An aspartate on one of the target's strands stands out in this site, a negative charge with aromatic side chains for neighbors. The target is a bacterial DUF6908 domain-containing protein, possibly just one domain of it, and the binder is a 118-residue nanobody. Every structure and binding effect here is computed rather than measured.

Target sequence: MLFLTHLTTLEPALLNRTGTAVKIVNEPYMALTVENIGLGPRGLPALSICHYGEQNGDLMRDPEMCFELEIEGDRLKEAHPYYFRNDYAGFEQNAIDEDTKIICARMIREQRAFSETWSRNLIEQGFLRAHQATKSA

Starting nanobody: QVQLQESGGGLVQPGGSLRLSCIASGRTFSLYYMGWFRQVPGKERTFVSGIFWFDEGAYYVNSVKGRFTISRDRAKNTVYLQMNSLKPEDTAVYYCAAKLIGEPGWYWGQGTQVTVSS

Co-folded model of the target and the binder:
């Protein structure tokens, strides 16, 4: 996911410090939150990336994805999707079973394809530029 | 921006069938979810069926499982709802709905009336 490669270059703490979070406001789009959530299902560092909507005062994930991180040196080599959630549809997809660690290859393929589309949208919508503008203020 | 156009509603007897269609046009690159909601006057819209653009599976509210089938044609940006074994309880205005990645709102069609009555 090219967006995450760029963002983690700008914000290296996302790779290695649990609880590090970045919120990017980029009107008219939903704000984006990226957070280091500690360890994923196979013990690798993990990130959550989420657009939040609002319904009746409740935050709605639209969507959230979680990735396990393959890190080389101080850089993100690859982000491996394992989780997708959409609160408007009541839909949740765990590609790696928490207990057995069995991988659903179909879900991984589908989540990876979506993450590539989402990455392109985030870059084209200007989320990296919006983040940099906030840092310069 | 996306426009949604529904067709296929009408009046049918109990046990009958209808097929709804919805075509999406405009900026469809970011389209990631399409589905159907229905509304009885004075009540809020409720989920009927939906499909994510990246997922092969279809999702249904329990009351329509086994009777309704959602399908899609990605090349035509079209979703279909085949409604079989229709019941009077299925009487409602049916709305096509869509979500685009990163946008805070839903896109809605104008609605099509489905009436199940003898």

Numbering runs sequentially along each chain, without an antibody numbering scheme. The aspartate is the target's D62, and it starts out paired with the binder's K99. Around it, the target offers a helical face carrying F114 and W118, strands carrying F84 and F91, and a loop at P28 to M30. Each design is built on, and compared with, the best so far, which we call the incumbent.

We begin with F to Y at position 54, in CDR2, where the phenylalanine rests against the target's F114. Following this mutation, the complex is predicted to be about equally stable, so the starting sequence remains the incumbent. The tyrosine keeps F114 and reaches the target's T117, while the backbone of binder E56 gains a hydrogen bond to target E110. Binder F52 loses target A89, however, and the changes may simply cancel.

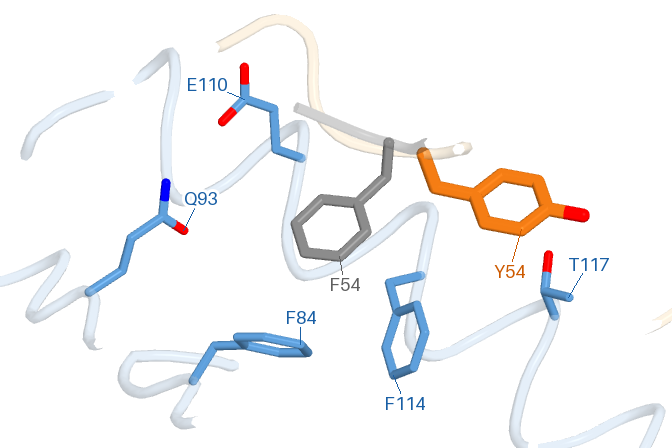
F to Y at position 54, with the old side chain in gray, the new one in orange, and target residues including F114 and T117 in blue. Each close-up shows one of several predicted models, with close polar atoms joined by dashes; the discussion ignores those that don't recur across predictions.

Now take Y to M at position 59, a CDR2 residue lying against the target's F91. Introduced into the binder, it improves the predicted affinity, and this design becomes the incumbent. The methionine contacts the target's A89 instead, and binder F29 loses touch with target R120. A flexible nonpolar chain may fit this edge of the site more easily than a rigid ring.

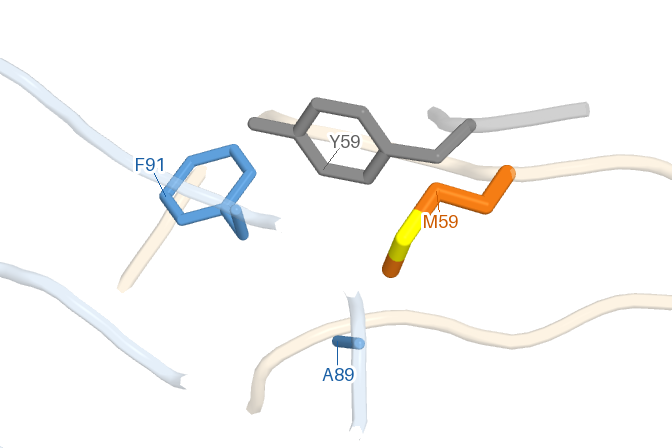
Y to M at position 59, beside target A89 and F91.

In CDR1, consider F to L at position 29, whose ring leans on the target's N121 and E124. With leucine present, the binder's hold is expected to tighten greatly, and we have a new incumbent. The leucine itself makes no lasting contact, but the binder changes pose. Its R27 forms a salt bridge with target E124, its T28 meets T117, and its L31 meets F114. Meanwhile binder Y32 gives up F114 and its hydrogen bonds to target D62 and N86. Removing the ring probably lets CDR1 settle differently along the helix, so the benefit seems to come through the neighbors.

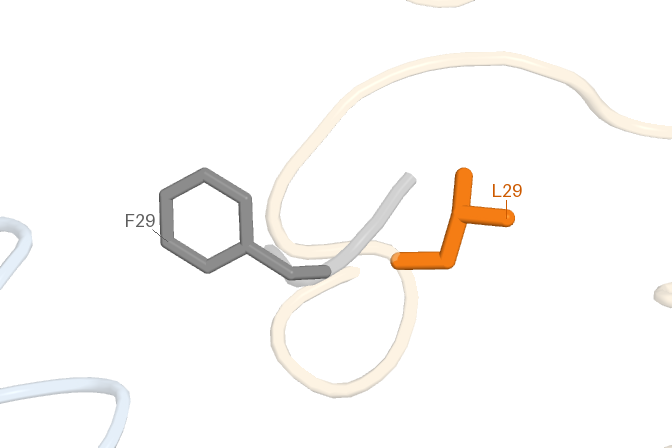
F to L at position 29, with the old binder laid onto the new pose and no target residue near enough to draw.

Next is K to R at position 99, in CDR3. The lysine pairs with the target's D62 and lies against Y88. For this variant, the predicted affinity declines sharply. Arginine keeps the salt bridge but loses Y88, and the pose shifts: binder Y32 regains its earlier partners, while R27, T28 and L31 lose the helix contacts they had gained. Call this the Y32 arrangement. Charge alone is evidently insufficient, perhaps because the broad guanidinium group fits poorly here.

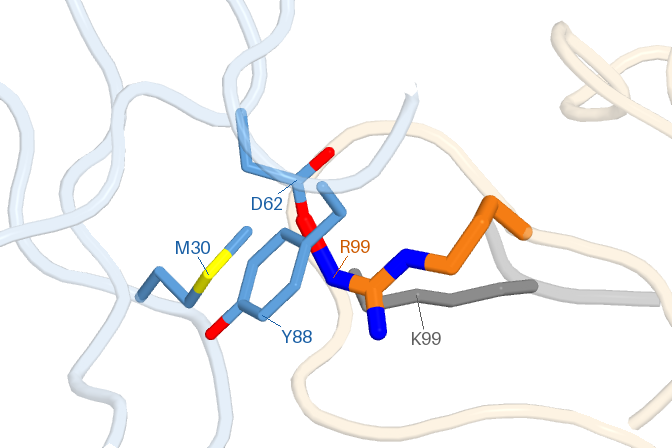
K to R at position 99, among target M30, D62 and Y88.

Back in CDR1, we try S to L at position 30, where the serine only grazes the target's F114 and T117. The computed consequence for complex formation is a large loss. No reliable pose emerges, so there are no new contacts to read. One plausible explanation is that a branched side chain lacks room so near the helix.

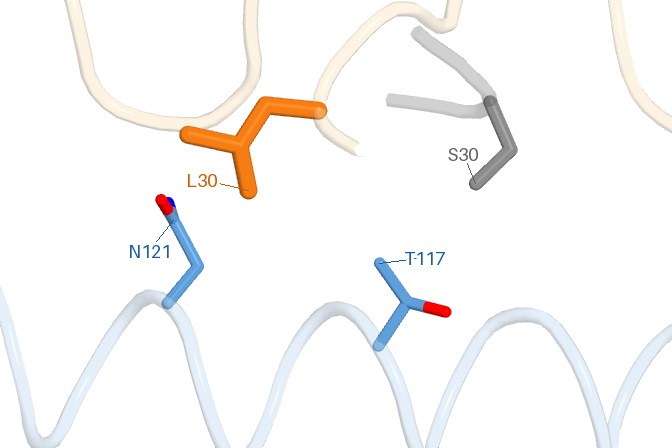
S to L at position 30, with the variant laid onto the incumbent's pose near target T117 and N121.

Another design combines S to L at position 30, F to I at position 54, and I to A at position 101. In the incumbent, F54 touches the target's F84, F91, E110 and F114, while I101, in CDR3, sits against D62, P63, F114 and W118. So altered, the binder is predicted to bind far less readily, again without a dependable pose. Trimming two well-packed side chains could be costly, but leucine at position 30 does comparable damage alone, so we cannot judge the other mutations.

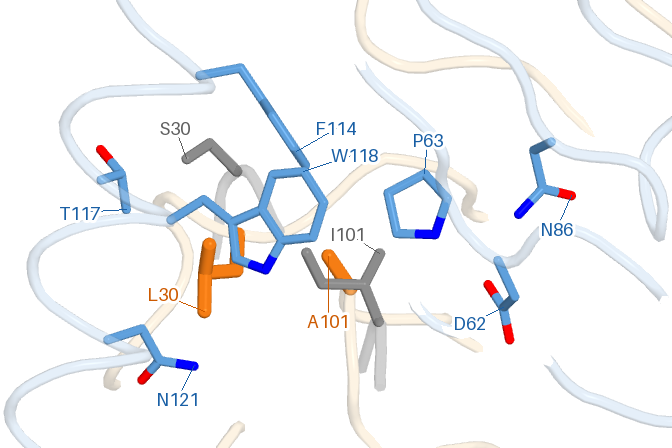
I to A at position 101 and S to L at position 30, with target D62, P63, F114, T117 and W118.

Now combine Y to G at position 33, F to Y at position 52, and L to V at position 100, one in each CDR. Y33 touches the target's A89, F52 touches F84, A89 and F114, and L100 brushes D62 and Q125. Following these mutations, the modelled complex is much less stable, and its pose is uncertain. Glycine removes a whole ring and tyrosine brings a hydroxyl into nonpolar surroundings, but none of the three can be singled out.

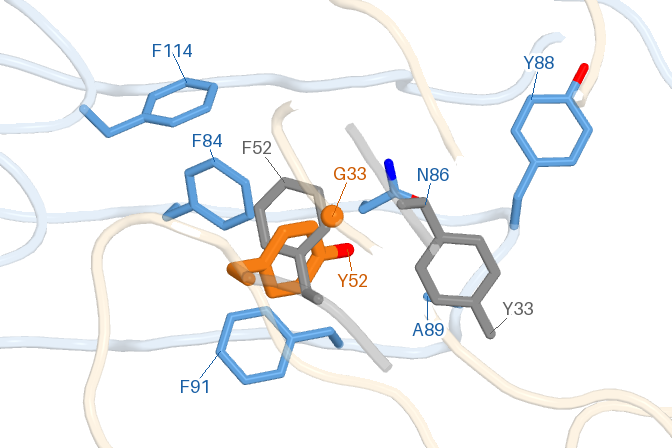
F to Y at position 52 and Y to G at position 33, near target F84, Y88, A89 and F114.

We then pair Y to M at position 33 with I to S at position 101, changing the side chains on the target's A89 and its F114–W118 patch, respectively. Together they give a severely compromised predicted affinity. Methionine hardly reaches A89. Serine hydrogen-bonds to target W118 and, through the backbone, to Q125, and the binder slips into the Y32 arrangement. The new polar bonds may be poor payment for lost hydrophobic packing, though either mutation could be responsible.

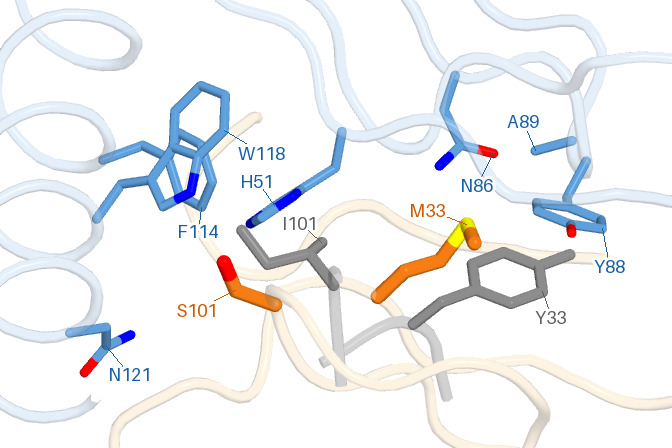
I to S at position 101 and Y to M at position 33, with target A89, F114 and W118.

Consider F to L at position 52, where the ring meets the target's F84, A89 and F114. With this mutation, the binder's grip is expected to hold about level, and the incumbent stays. Leucine keeps A89 and exchanges the other partners for F91, while binder R74 gains a salt bridge to target E110. An aromatic ring therefore seems dispensable here.

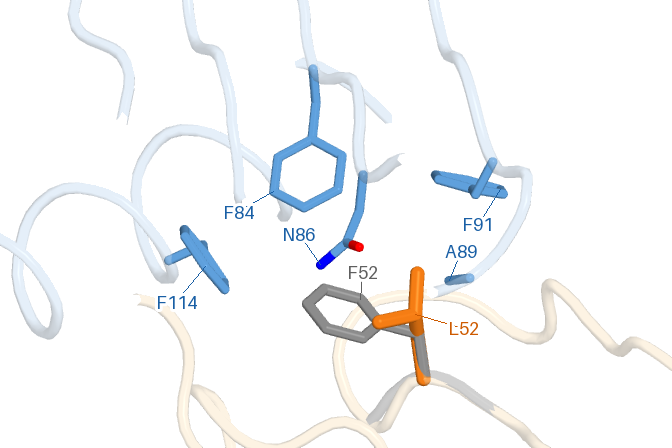
F to L at position 52, facing target F84, A89, F91 and F114.

Next comes R to Y at position 27, the CDR1 arginine paired with the target's E124. For the tyrosine variant, computed affinity falls steeply. The ring scarcely touches E124, binder T28 and L31 lose their helix contacts, and the Y32 arrangement returns. This suggests that the salt bridge helps anchor CDR1 along the helix.

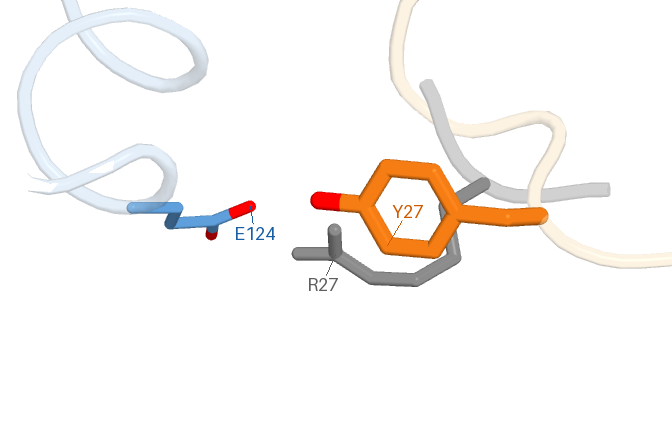
R to Y at position 27 beside target E124, with the old binder laid onto the new pose.

Now we test Y to I at position 33 alone, replacing the ring that rests on the target's A89. The predicted effect on complex formation is a heavy loss. Isoleucine still touches A89, yet binder R27, T28 and M59 lose target E124, T117 and A89, respectively. The tyrosine may support the surrounding loops in a way its own contacts do not reveal.

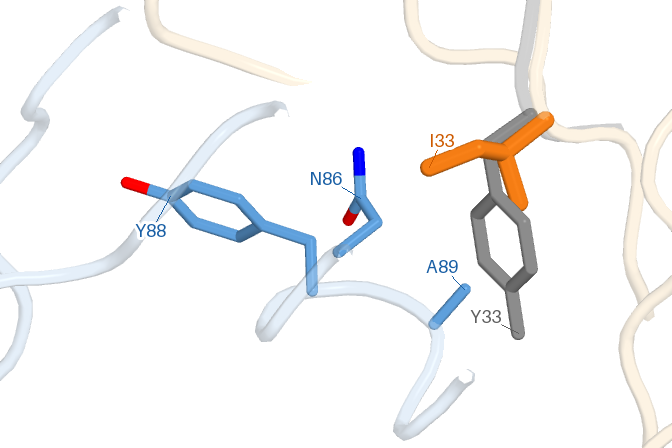
Y to I at position 33, near target N86, Y88 and A89.

Take K to L at position 99, where the lysine engages the target's D62 and Y88. The binder is now expected to bind much less readily. Leucine retains Y88 but cannot form the salt bridge, and the Y32 arrangement appears. Compare arginine, which keeps the bridge and loses Y88. Lysine probably suits this spot because it supplies both a charged tip and a slim hydrocarbon stem.

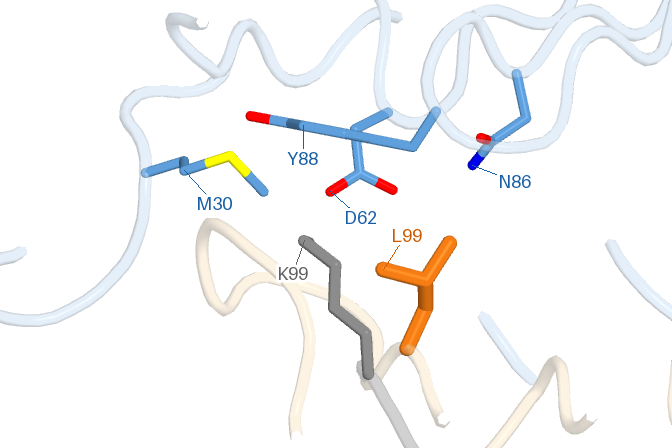
K to L at position 99, with target D62, N86 and Y88.

Another option for the ring on the target's A89 is Y to W at position 33. Following this mutation, the complex is predicted to be far less stable, and no trustworthy pose is found. Since both the smaller isoleucine and the larger tryptophan fare badly, tyrosine's particular shape or its hydroxyl may matter.

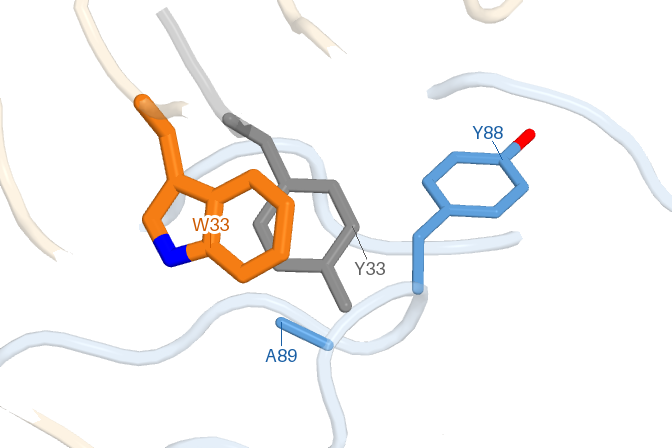
Y to W at position 33, next to target Y88 and A89.

Further along CDR3, we combine E to L at position 103 with G to W at position 105. The glutamate lies against the target's Y29, and the glycine has no consistent partner. Introduced together, they improve the predicted affinity, and the design becomes the incumbent. Leucine keeps Y29, while tryptophan reaches the target's P28. Both offer nonpolar surface to the rings of this loop, a plausible reason for the gain, although we cannot divide the credit.

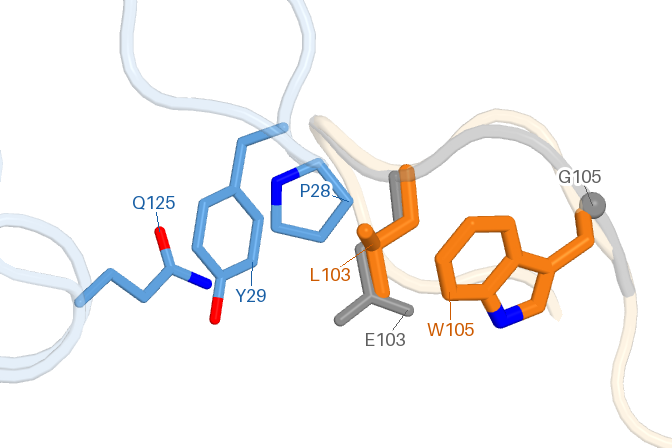
E to L at position 103 and G to W at position 105, with target P28, Y29 and Q125.

On that background come F to L at position 52, D to N at position 55, and L to I at position 103. Here F52 touches the target's F84 and F114, D55 touches F91 close to the like-charged E110, and L103 touches Y29. With all three present, the modelled hold tightens, and this design takes over as incumbent. L52 contacts A89 and F91, N55 keeps F91, I103 keeps Y29, and binder Y33 gains target Y88. Asparagine should relieve the repulsion with E110, and leucine at position 52 made little difference earlier, but the cause is not isolated.

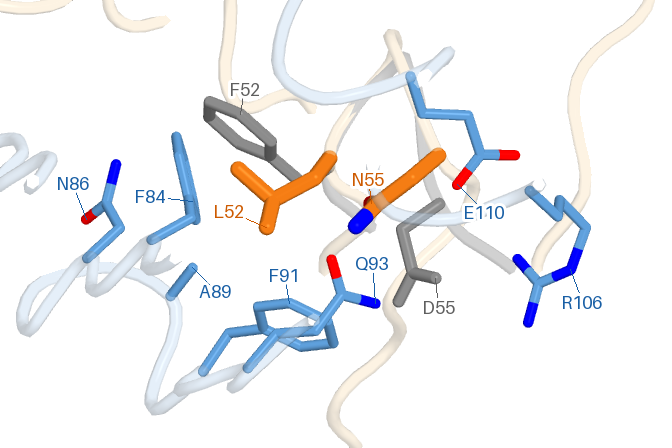
F to L at position 52 and D to N at position 55, near target A89, F91, R106 and E110.

Now consider L to T at position 52, F to Y at position 54, and G to S at position 102. L52 rests on the target's A89 and F91, F54 on F84, E110 and F114, and the G102 backbone hydrogen-bonds to M30 and D62. For this variant, predicted affinity drops markedly. Serine preserves those bonds and adds target H51, and tyrosine exchanges E110 for F91. Threonine, however, loses F91 and only skims A89, and binder Y33 loses Y88. Weaker packing at position 52 is a reasonable suspect, though the other mutations may contribute.

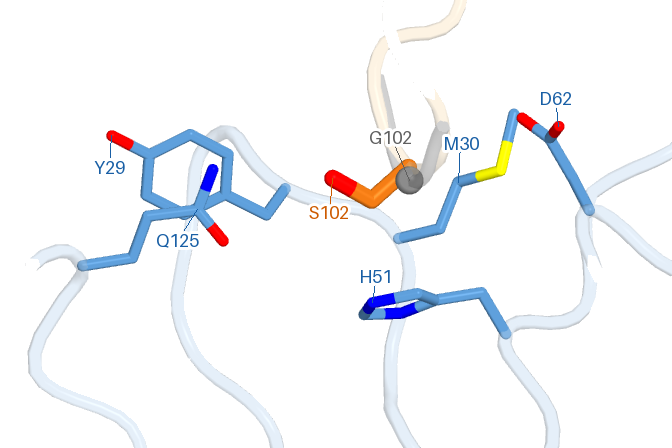
G to S at position 102, among target M30, H51 and D62.

The best design overall is thus the standing incumbent, which differs from the start by L29, L52, N55, M59, I103 and W105. It is predicted to bind far better, with a confidently modelled interface.

Final nanobody: QVQLQESGGGLVQPGGSLRLSCIASGRTLSLYYMGWFRQVPGKERTFVSGILWFNEGAMYVNSVKGRFTISRDRAKNTVYLQMNSLKPEDTAVYYCAAKLIGIPWWYWGQGTQVTVSS

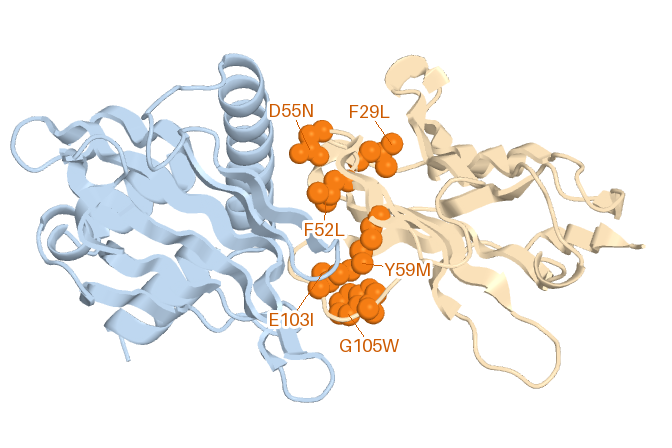
The final complex, with the target in pale blue, the binder in pale orange, and side chains that differ from the start as orange spheres.

What does this target want? At its D62, the predictions favor a binder with lysine at position 99, backbone hydrogen bonds from G102, and the hydrophobic I101 extending to the target's F114 and W118. Along that helix they favor binder R27 paired with target E124, T28 and L31 lying against the surface, and leucine rather than phenylalanine at position 29. The target's F84, Y88, A89 and F91 are best met by tyrosine at position 33, a sizable nonpolar residue at 52 and a ring at 54, with methionine preferred to tyrosine at 59. As parts of combined changes, the predictions also favor a neutral residue at 55 and hydrophobic residues at 103 and 105, facing the target's Y29 and P28. They argue against leucine at position 30 and against replacing the binder's R27, Y33 or K99, even with a residue that looks like a close substitute.